# Mutating a nanobody against a ComGF family protein

An aspartate on one of the target's strands offers a binder both a negative charge and a backbone to pair with, close to a patch of isoleucine and methionine. The target is a ComGF family competence protein from Psychrobacillus, or possibly one domain of it, and the binder is a 125-residue nanobody. All structures and outcomes here come from computation, with nothing measured at the bench.

Target sequence: MVLIMWSLYTTEKKVTDPQEVEWGLFIQYVEAYLNNVDSIMVQKSQPGIRFIKEGEEFDVEYASNVIRKQKNRLGNEPLLLNVQALKVSMEGQNITFFVTFFNGQQKEHTMYVTYSK

Starting nanobody: QVQLVETGGGLVQTGGSLRLSCKASGRTSDLGTMGWFRQAPGKERDFVAKIRLNDGSTTYADSVKGRFTISRDNASNMVYLLMNNLKPEDTAVYYCAASEFAIGRNPRPSYYQYWGQGTQVTVSS

Folding the sequences together gives this model.
Amino acid sequence: MVLIMWSLYTTEKKVTDPQEVEWGLFIQYVEAYLNNVDSIMVQKSQPGIRFIKEGEEFDVEYASNVIRKQKNRLGNEPLLLNVQALKVSMEGQNITFFVTFFNGQQKEHTMYVTYSK
Amino acid sequence: QVQLVETGGGLVQTGGSLRLSCKASGRTSDLGTMGWFRQAPGKERDFVAKIRLNDGSTTYADSVKGRFTISRDNASNMVYLLMNNLKPEDTAVYYCAASEFAIGRNPRPSYYQYWGQGTQVTVSS
Repeated sequence: MVLIMWSLYTTEKKVTDPQEVEWGLFIQYVEAYLNNVDSIMVQKSQPGIRFIKEGEEFDVEYASNVIRKQKNRLGNEPLLLNVQALKVSMEGQNITFFVTFFNGQQKEHTMYVTYSK
Repeated sequence: QVQLVETGGGLVQTGGSLRLSCKASGRTSDLGTMGWFRQAPGKERDFVAKIRLNDGSTTYADSVKGRFTISRDNASNMVYLLMNNLKPEDTAVYYCAASEFAIGRNPRPSYYQYWGQGTQVTVSS
């Protein structure tokens, strides 16, 4: 009885948790951009990536408690809120985002990069 | 913050071989691609070959495919260009170049932030 009730509670909390929804949308958004890039790098001066796609330069980077996107180094489109820290690494064609939120939760996701032909 | 120095240029007869070397120093962990360009007198700088450092993928200009081989020694921060079956049209100053990007197929010089001083290769008849 208690185990079943706990499982149902945990499932419902996951579905309605705004942070889980925002995380899923953020990952989906970034992964869509990492198909057929011209060039990509892990940024050095701040945590993030810079990539060139279809002649345009994009940044997805940590700035002032958010992860934001810029196009050609302009704009400030927030992609993920309440971010305490971002770490980014690249190994082979894999890019890993490690995110710590202000509530102490940590999320990690590895994305595959493909290059244009 | 990255310095590139080329060596191995010289005079060689048609059909001969040379190996160019490029030593990278400084913050070499920031590099995503290294490559070679060449410039003949009165001509624009042409792409020769590159190697992506994250996955080892190589790209060659059509004019050198099958004759030139780019390789890297990660332990020594060296990139090499082995040039076989050299022809007079290969005569040029050869430049080592490096980029912080892991570069796809487009060999645009504007993607490279670091350049060596060049080494002369002369192929005689």

Numbering runs sequentially along each chain, without an antibody scheme. The aspartate is the target's Asp38. In the starting model, CDR3 runs alongside it: the binder's Gly104 and Ala102 make backbone hydrogen bonds with target Asp38 and Ile40, while its Phe101 lies on the neighboring patch. CDR1 reaches target Lys44, and CDR2 reaches Gly92 and Tyr115.

Every mutation is in the nanobody, and each mutant is built on and compared with the template, the best design so far.

## Arginine 52 to serine, asparagine 54 to isoleucine, glycine 104 to tyrosine

Introduce these mutations and what you get is a large decline in predicted binding. In the template, Arg52 rests against the target's Tyr115, Asn54 hydrogen bonds to its Gly92 backbone, and Gly104 pairs with its Asp38. The mutant has no reliable pose, so we can't tell which substitution matters.

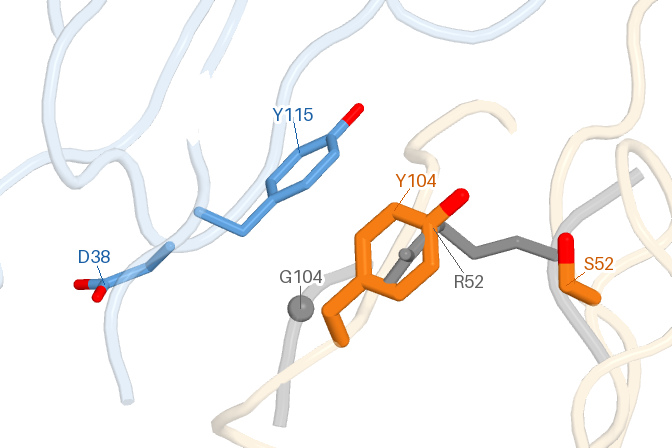
Glycine 104 to tyrosine and arginine 52 to serine near Asp38 and Tyr115, with old side chains gray, new ones orange and target residues blue. These views use one predicted model apiece and draw its polar contacts as dashes; the text goes by what most predictions agree on, which may be fewer bonds.

## Alanine 102 to histidine, arginine 105 to asparagine, asparagine 106 to lysine

The modeled complex suggests that this CDR3 trio tightens binding. His102 keeps the backbone bond to target Ile40 and adds packing against Ile40 and Met90. Position 105 moves its hydrogen bond from the target's Lys117 backbone to that of Ser116. Lys106 forms a salt bridge with target Asp38, which asparagine only grazed. Better packing and charge pairing are both plausible contributors, and all three mutations enter the template.

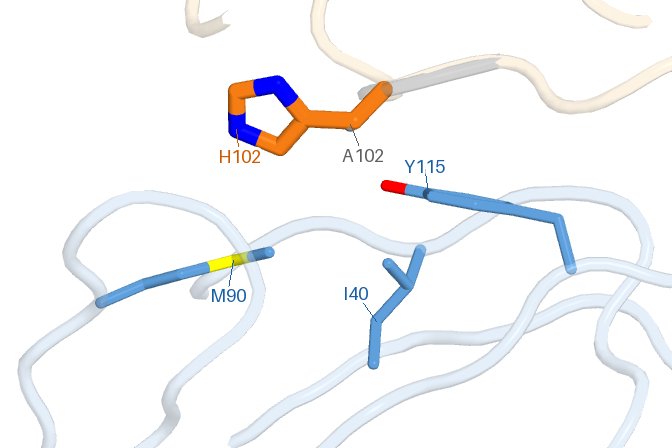
Alanine 102 to histidine, with target Ile40, Met90 and Tyr115.

## Aspartate 30 to glycine, histidine 102 to proline, lysine 106 to phenylalanine

If these are applied, predicted binding goes down sharply. Gly30 loses contact with target Lys44, and Phe106 cannot replace the salt bridge to Asp38. Proline has no backbone NH to donate, and position 102 trades its bond with target Ile40 for one with Ser39. A new salt bridge from Glu100 to target Arg73 evidently doesn't compensate.

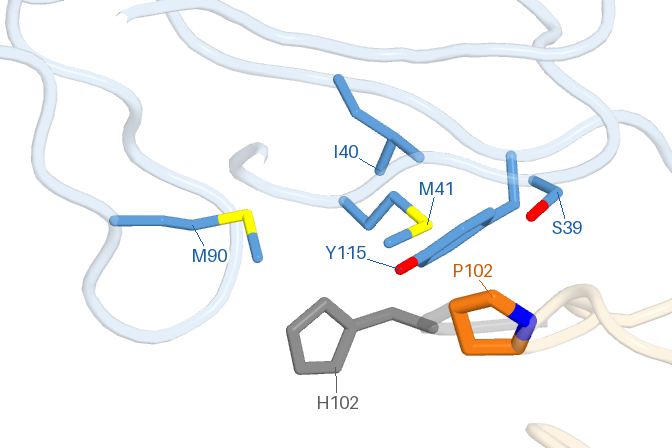
Histidine 102 to proline, with target Ser39, Ile40, Met41 and Met90.

## Asparagine 54 to leucine

Put leucine here and you get essentially no shift in predicted binding. The CDR2 hydrogen bond to the target's Gly92 backbone gives way to packing on Met90, Glu91 and Gly92. It looks like an even trade, and the template keeps asparagine.

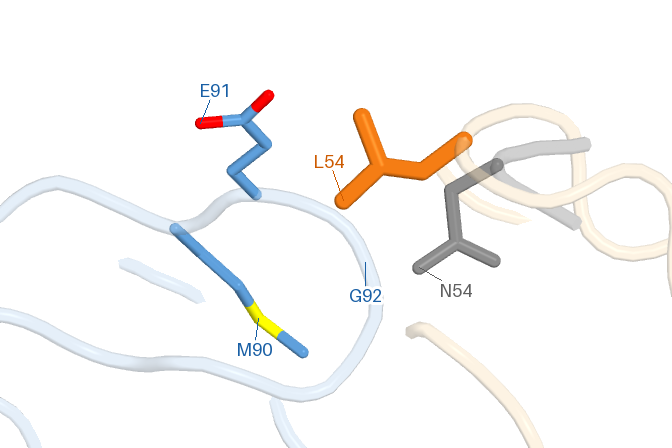
Asparagine 54 to leucine, with target Met90, Glu91 and Gly92.

## Glutamate 100 to aspartate, tyrosine 111 to phenylalanine

The model suggests this pair strengthens binding. The shorter Asp100 stays against target Met41 and gains a salt bridge with Lys44. Phe111 still leans on target Asp38, but loses tyrosine's hydrogen bond to it and the contact with Ile52. The new charge pair may outweigh those losses, though neither mutation is tested alone. Both are carried forward.

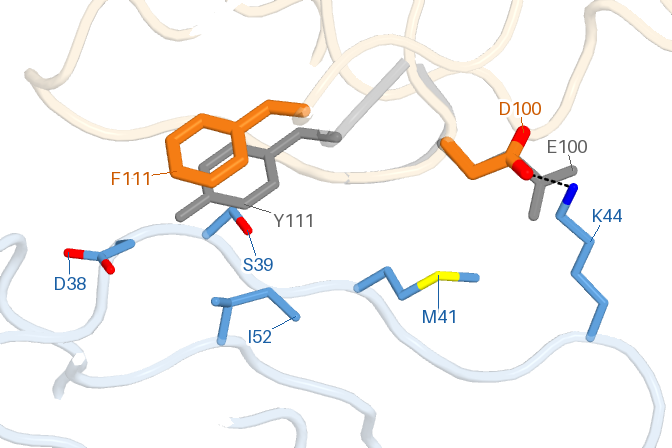
Tyrosine 111 to phenylalanine and glutamate 100 to aspartate, with target Asp38, Met41, Lys44 and Ile52.

## Arginine 27 to tyrosine, isoleucine 103 to aspartate, asparagine 105 to arginine

If you apply these three, computed binding falls a long way. Tyr27 only brushes target Lys44. Asp103 hydrogen bonds to target Ser39, while Arg105 gives up the Ser116 bond and lies against Asp38. Lys106 and Phe111 both lose Asp38, so placing a new acid near that target acid may upset the loop.

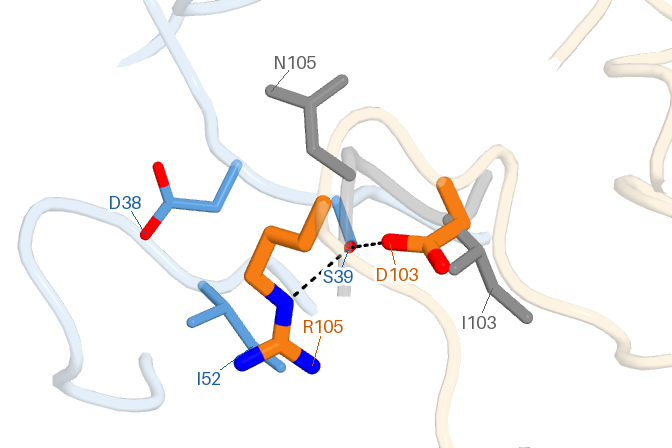
Asparagine 105 to arginine and isoleucine 103 to aspartate near target Asp38, Ser39 and Ile52, with the old binder laid onto the new pose.

## Glycine 104 to serine

Introduce this small side chain and you get a large drop in predicted binding. Ser104 keeps the backbone pairing with target Asp38 and even adds hydrogen bonds to Asp38 and Ser116, plus packing on Tyr115. However, Asn105 loses its Ser116 bond and Lys106 its salt bridge. My inference is that the loop needs glycine's compactness or backbone freedom to position its neighbors.

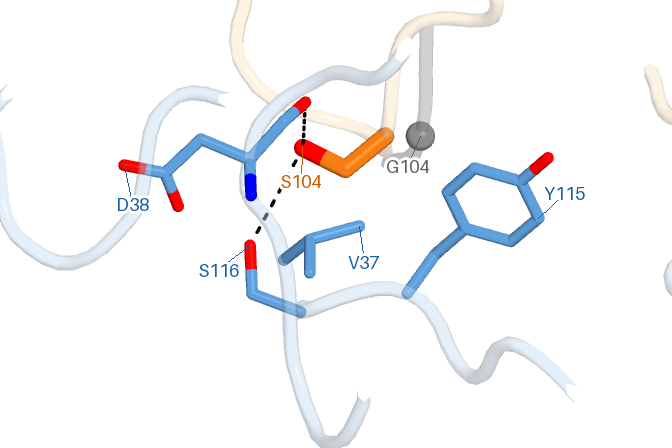
Glycine 104 to serine, with target Val37, Asp38, Tyr115 and Ser116.

## Isoleucine 103 to valine

The modeled complex suggests that valine leaves binding about the same. Either side chain only skims the target's Asp38, Ser39 and Tyr115, so one carbon fewer probably matters little. Isoleucine stays.

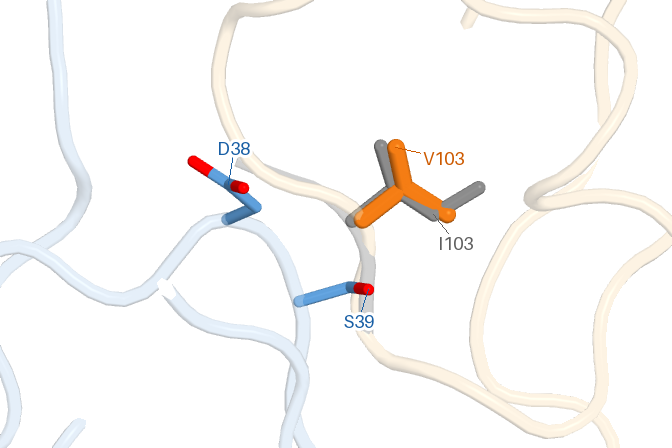
Isoleucine 103 to valine, with target Asp38 and Ser39.

## Asparagine 105 to glutamine

If the amide is lengthened, predicted binding goes down. Gln105 lies against target Lys117 and no longer hydrogen bonds to the Ser116 backbone. Asparagine's shorter reach seems to suit that bond.

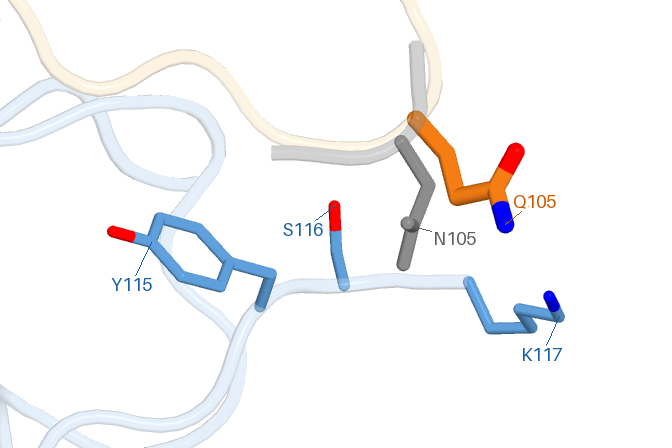
Asparagine 105 to glutamine, with target Tyr115, Ser116 and Lys117.

## Aspartate 55 to lysine

Reverse this CDR2 charge and what you get is weaker predicted binding. Lys55 sits against target Gly92, which aspartate hardly reached. The contacts don't explain the decline.

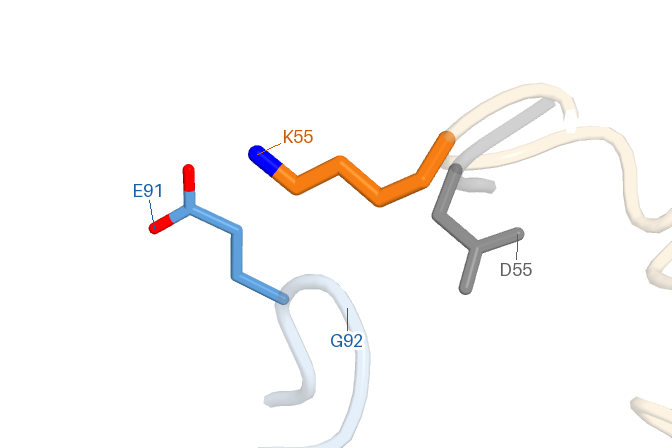
Aspartate 55 to lysine, with target Glu91 and Gly92.

## Phenylalanine 101 to glutamine

The model suggests that glutamine loosens binding. Phe101 covers the target's Ser39, Ile40, Met41, Arg50 and Ile52. Gln101 adds hydrogen bonds to Ser39 and the Ile40 backbone, but no longer reaches Arg50 or Ile52. A broad nonpolar ring apparently serves this patch better than polar bonds do.

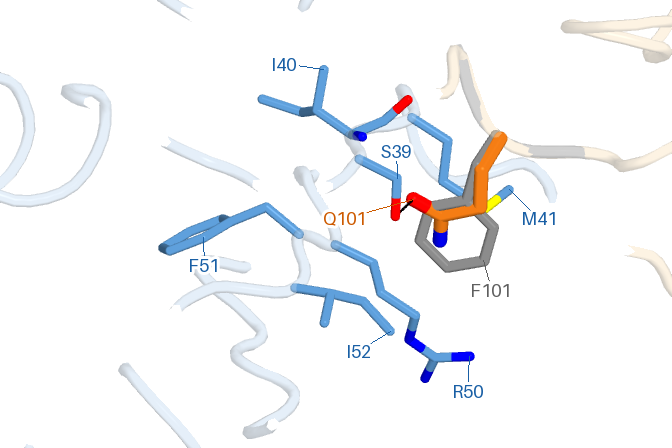
Phenylalanine 101 to glutamine, with target Ser39, Ile40, Met41, Arg50 and Ile52.

## Glycine 104 to histidine

If histidine goes in here, predicted binding drops steeply. The model finds no dependable pose in place of the one pairing Gly104 with target Asp38. As with serine, a side chain seems hard to accommodate.

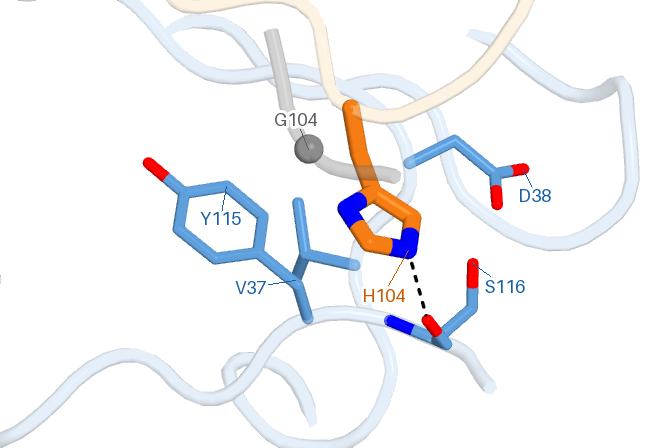
Glycine 104 to histidine, with target Val37, Asp38, Tyr115 and Ser116.

## Arginine 52 to histidine, histidine 102 to glycine, asparagine 105 to aspartate

Introduce this set and you get much weaker predicted binding. It replaces the side chains that meet the target's Tyr115, Ile40, Met90 and Ser116. The resulting pose is too uncertain to separate their effects.

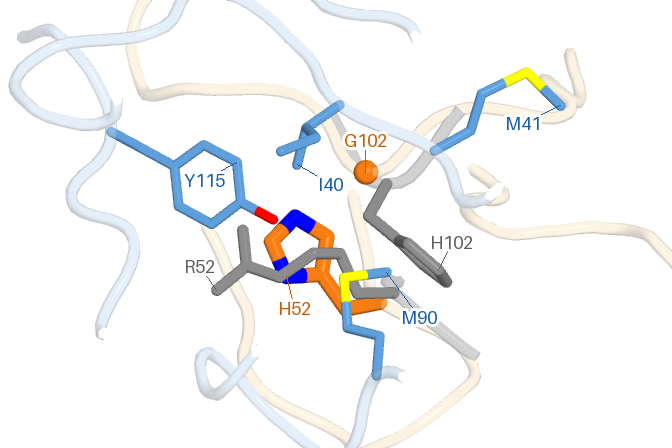
Histidine 102 to glycine and arginine 52 to histidine, with target Ile40, Met90 and Tyr115.

## Arginine 27 to leucine, phenylalanine 101 to histidine

The modeled complex suggests that these loosen binding greatly. Position 27 makes no lasting contact either way. The pose shifts, with His101 moving to target Met41, Val42 and Met90, and the binder's Asp30, Arg52 and Asn54 losing their contacts. The smaller, more polar ring may fail to hold CDR3 in place, though it isn't tested alone.

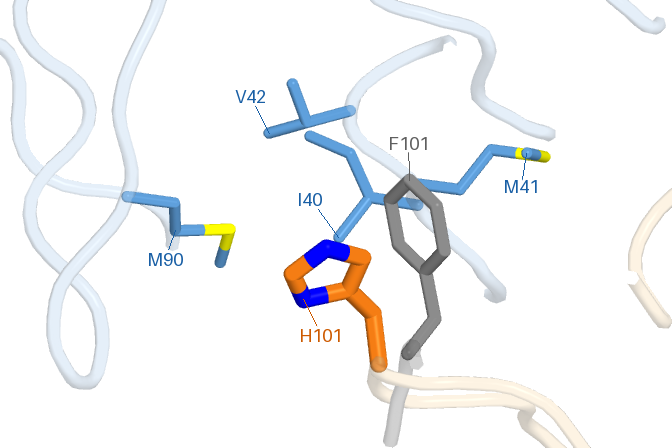
Phenylalanine 101 to histidine near target Met41, Val42 and Met90, with the old binder laid onto the new pose.

## Aspartate 55 to leucine, glycine 104 to lysine, tyrosine 114 to arginine

If these are applied, computed binding goes far down, and no trustworthy pose emerges. Asp55 and Tyr114 have only glancing contact with target Gly92 and Lys44, respectively. Losing Gly104 is the likeliest cause, given the single mutants there.

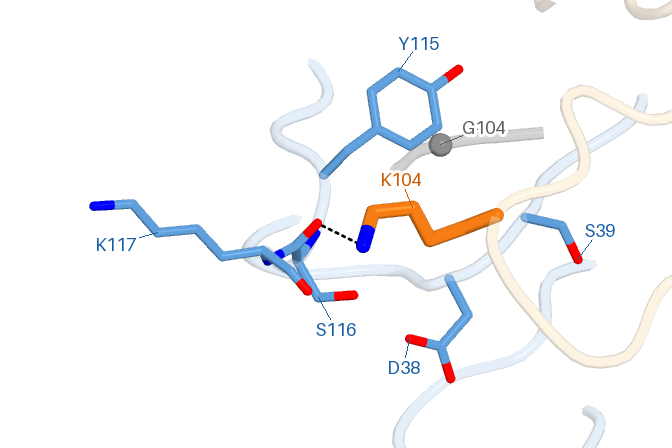
Glycine 104 to lysine, with target Asp38, Tyr115, Ser116 and Lys117.

## Proline 107 to arginine

Introduce arginine and what you get is an improvement in predicted binding. Neither residue makes steady contact with the target. Next door, Lys106 exchanges its salt bridge with target Asp38 for a hydrogen bond to the Lys117 backbone. Removing proline may let the loop settle differently, but the contacts offer no firm explanation. Arg107 joins the template.

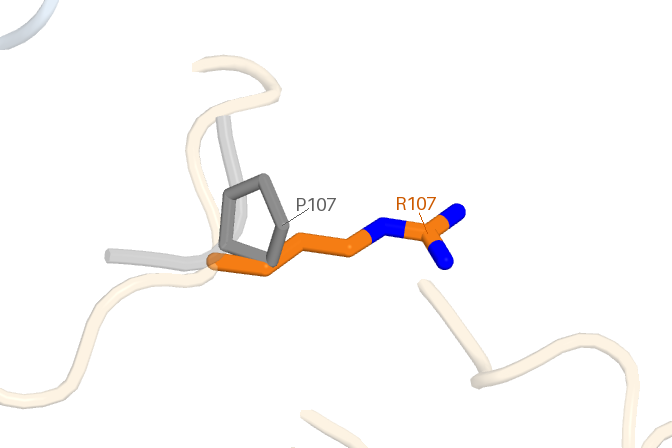
Proline 107 to arginine, with no target residue close enough to draw.

## Aspartate 55 to serine, histidine 102 to leucine, lysine 106 to histidine

The model suggests that this combination weakens binding severely. Asp55 is peripheral, but His102 lies on target Ile40 and Met90, and Lys106 spans Asp38 and Lys117. Without a credible pose, the damage can't be assigned to one mutation.

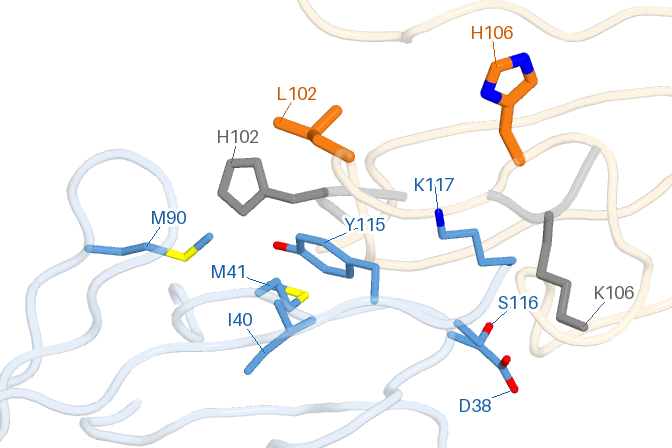
Histidine 102 to leucine and lysine 106 to histidine, with target Asp38, Ile40, Met90 and Lys117.

## Aspartate 30 to glutamate, aspartate 100 to valine, phenylalanine 101 to lysine

If you make these changes, predicted binding falls heavily. Glu30 and Val100 keep their contacts with target Lys44 and Met41, respectively. Lys101 retains only target Ser39, and His102, Lys106 and Phe111 lose contacts too. A positive charge probably suits this greasy patch beside target Arg50 poorly.

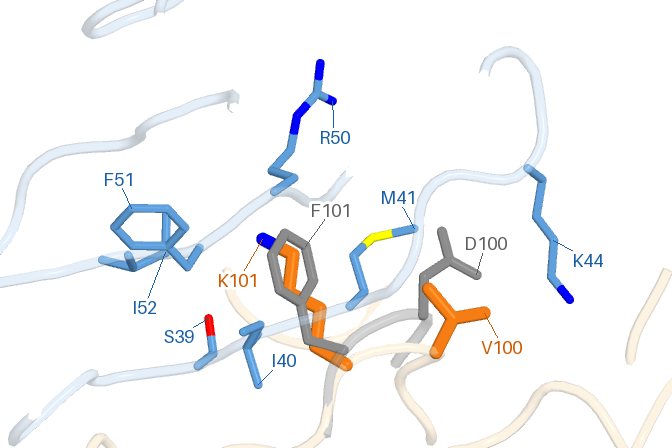
Phenylalanine 101 to lysine and aspartate 100 to valine, with target Ser39, Met41, Arg50 and Ile52.

## What the target wants from a binder

The best design carries Asp100, His102, Asn105, Lys106, Arg107 and Phe111, all in CDR3. Its modeled interface is confident, and its predicted binding is far better than the starting nanobody's.

Final nanobody: QVQLVETGGGLVQTGGSLRLSCKASGRTSDLGTMGWFRQAPGKERDFVAKIRLNDGSTTYADSVKGRFTISRDNASNMVYLLMNNLKPEDTAVYYCAASDFHIGNKRRPSFYQYWGQGTQVTVSS

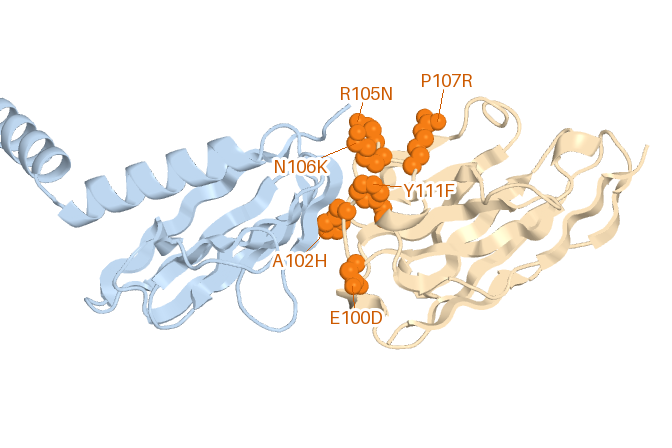
The final complex, with the target pale blue, the binder pale orange and the changed side chains as orange spheres.

The predictions favor a CDR3 that pairs its backbone with the target's Asp38 and Ile40. They most clearly favor glycine at binder position 104, a nonpolar aromatic ring at 101 over target Met41, Arg50 and Ile52, and a short amide at 105 for the Ser116 backbone. Arginine is preferred to proline at 107, apparently indirectly.

Histidine at 102 against target Ile40 and Met90, lysine at 106 and phenylalanine at 111 by Asp38, and aspartate at 100 are favored only as parts of combinations. The salt bridges from 100 and 106 are absent from the final model, so neither looks essential. Position 54 tolerates leucine, and 103 tolerates valine.

On these predictions, avoid any side chain at 104, polar or charged replacements at 101, a longer amide at 105 and lysine at 55. Be wary, too, of extra hydrogen bonds that come at the cost of existing packing or a neighbor's contacts.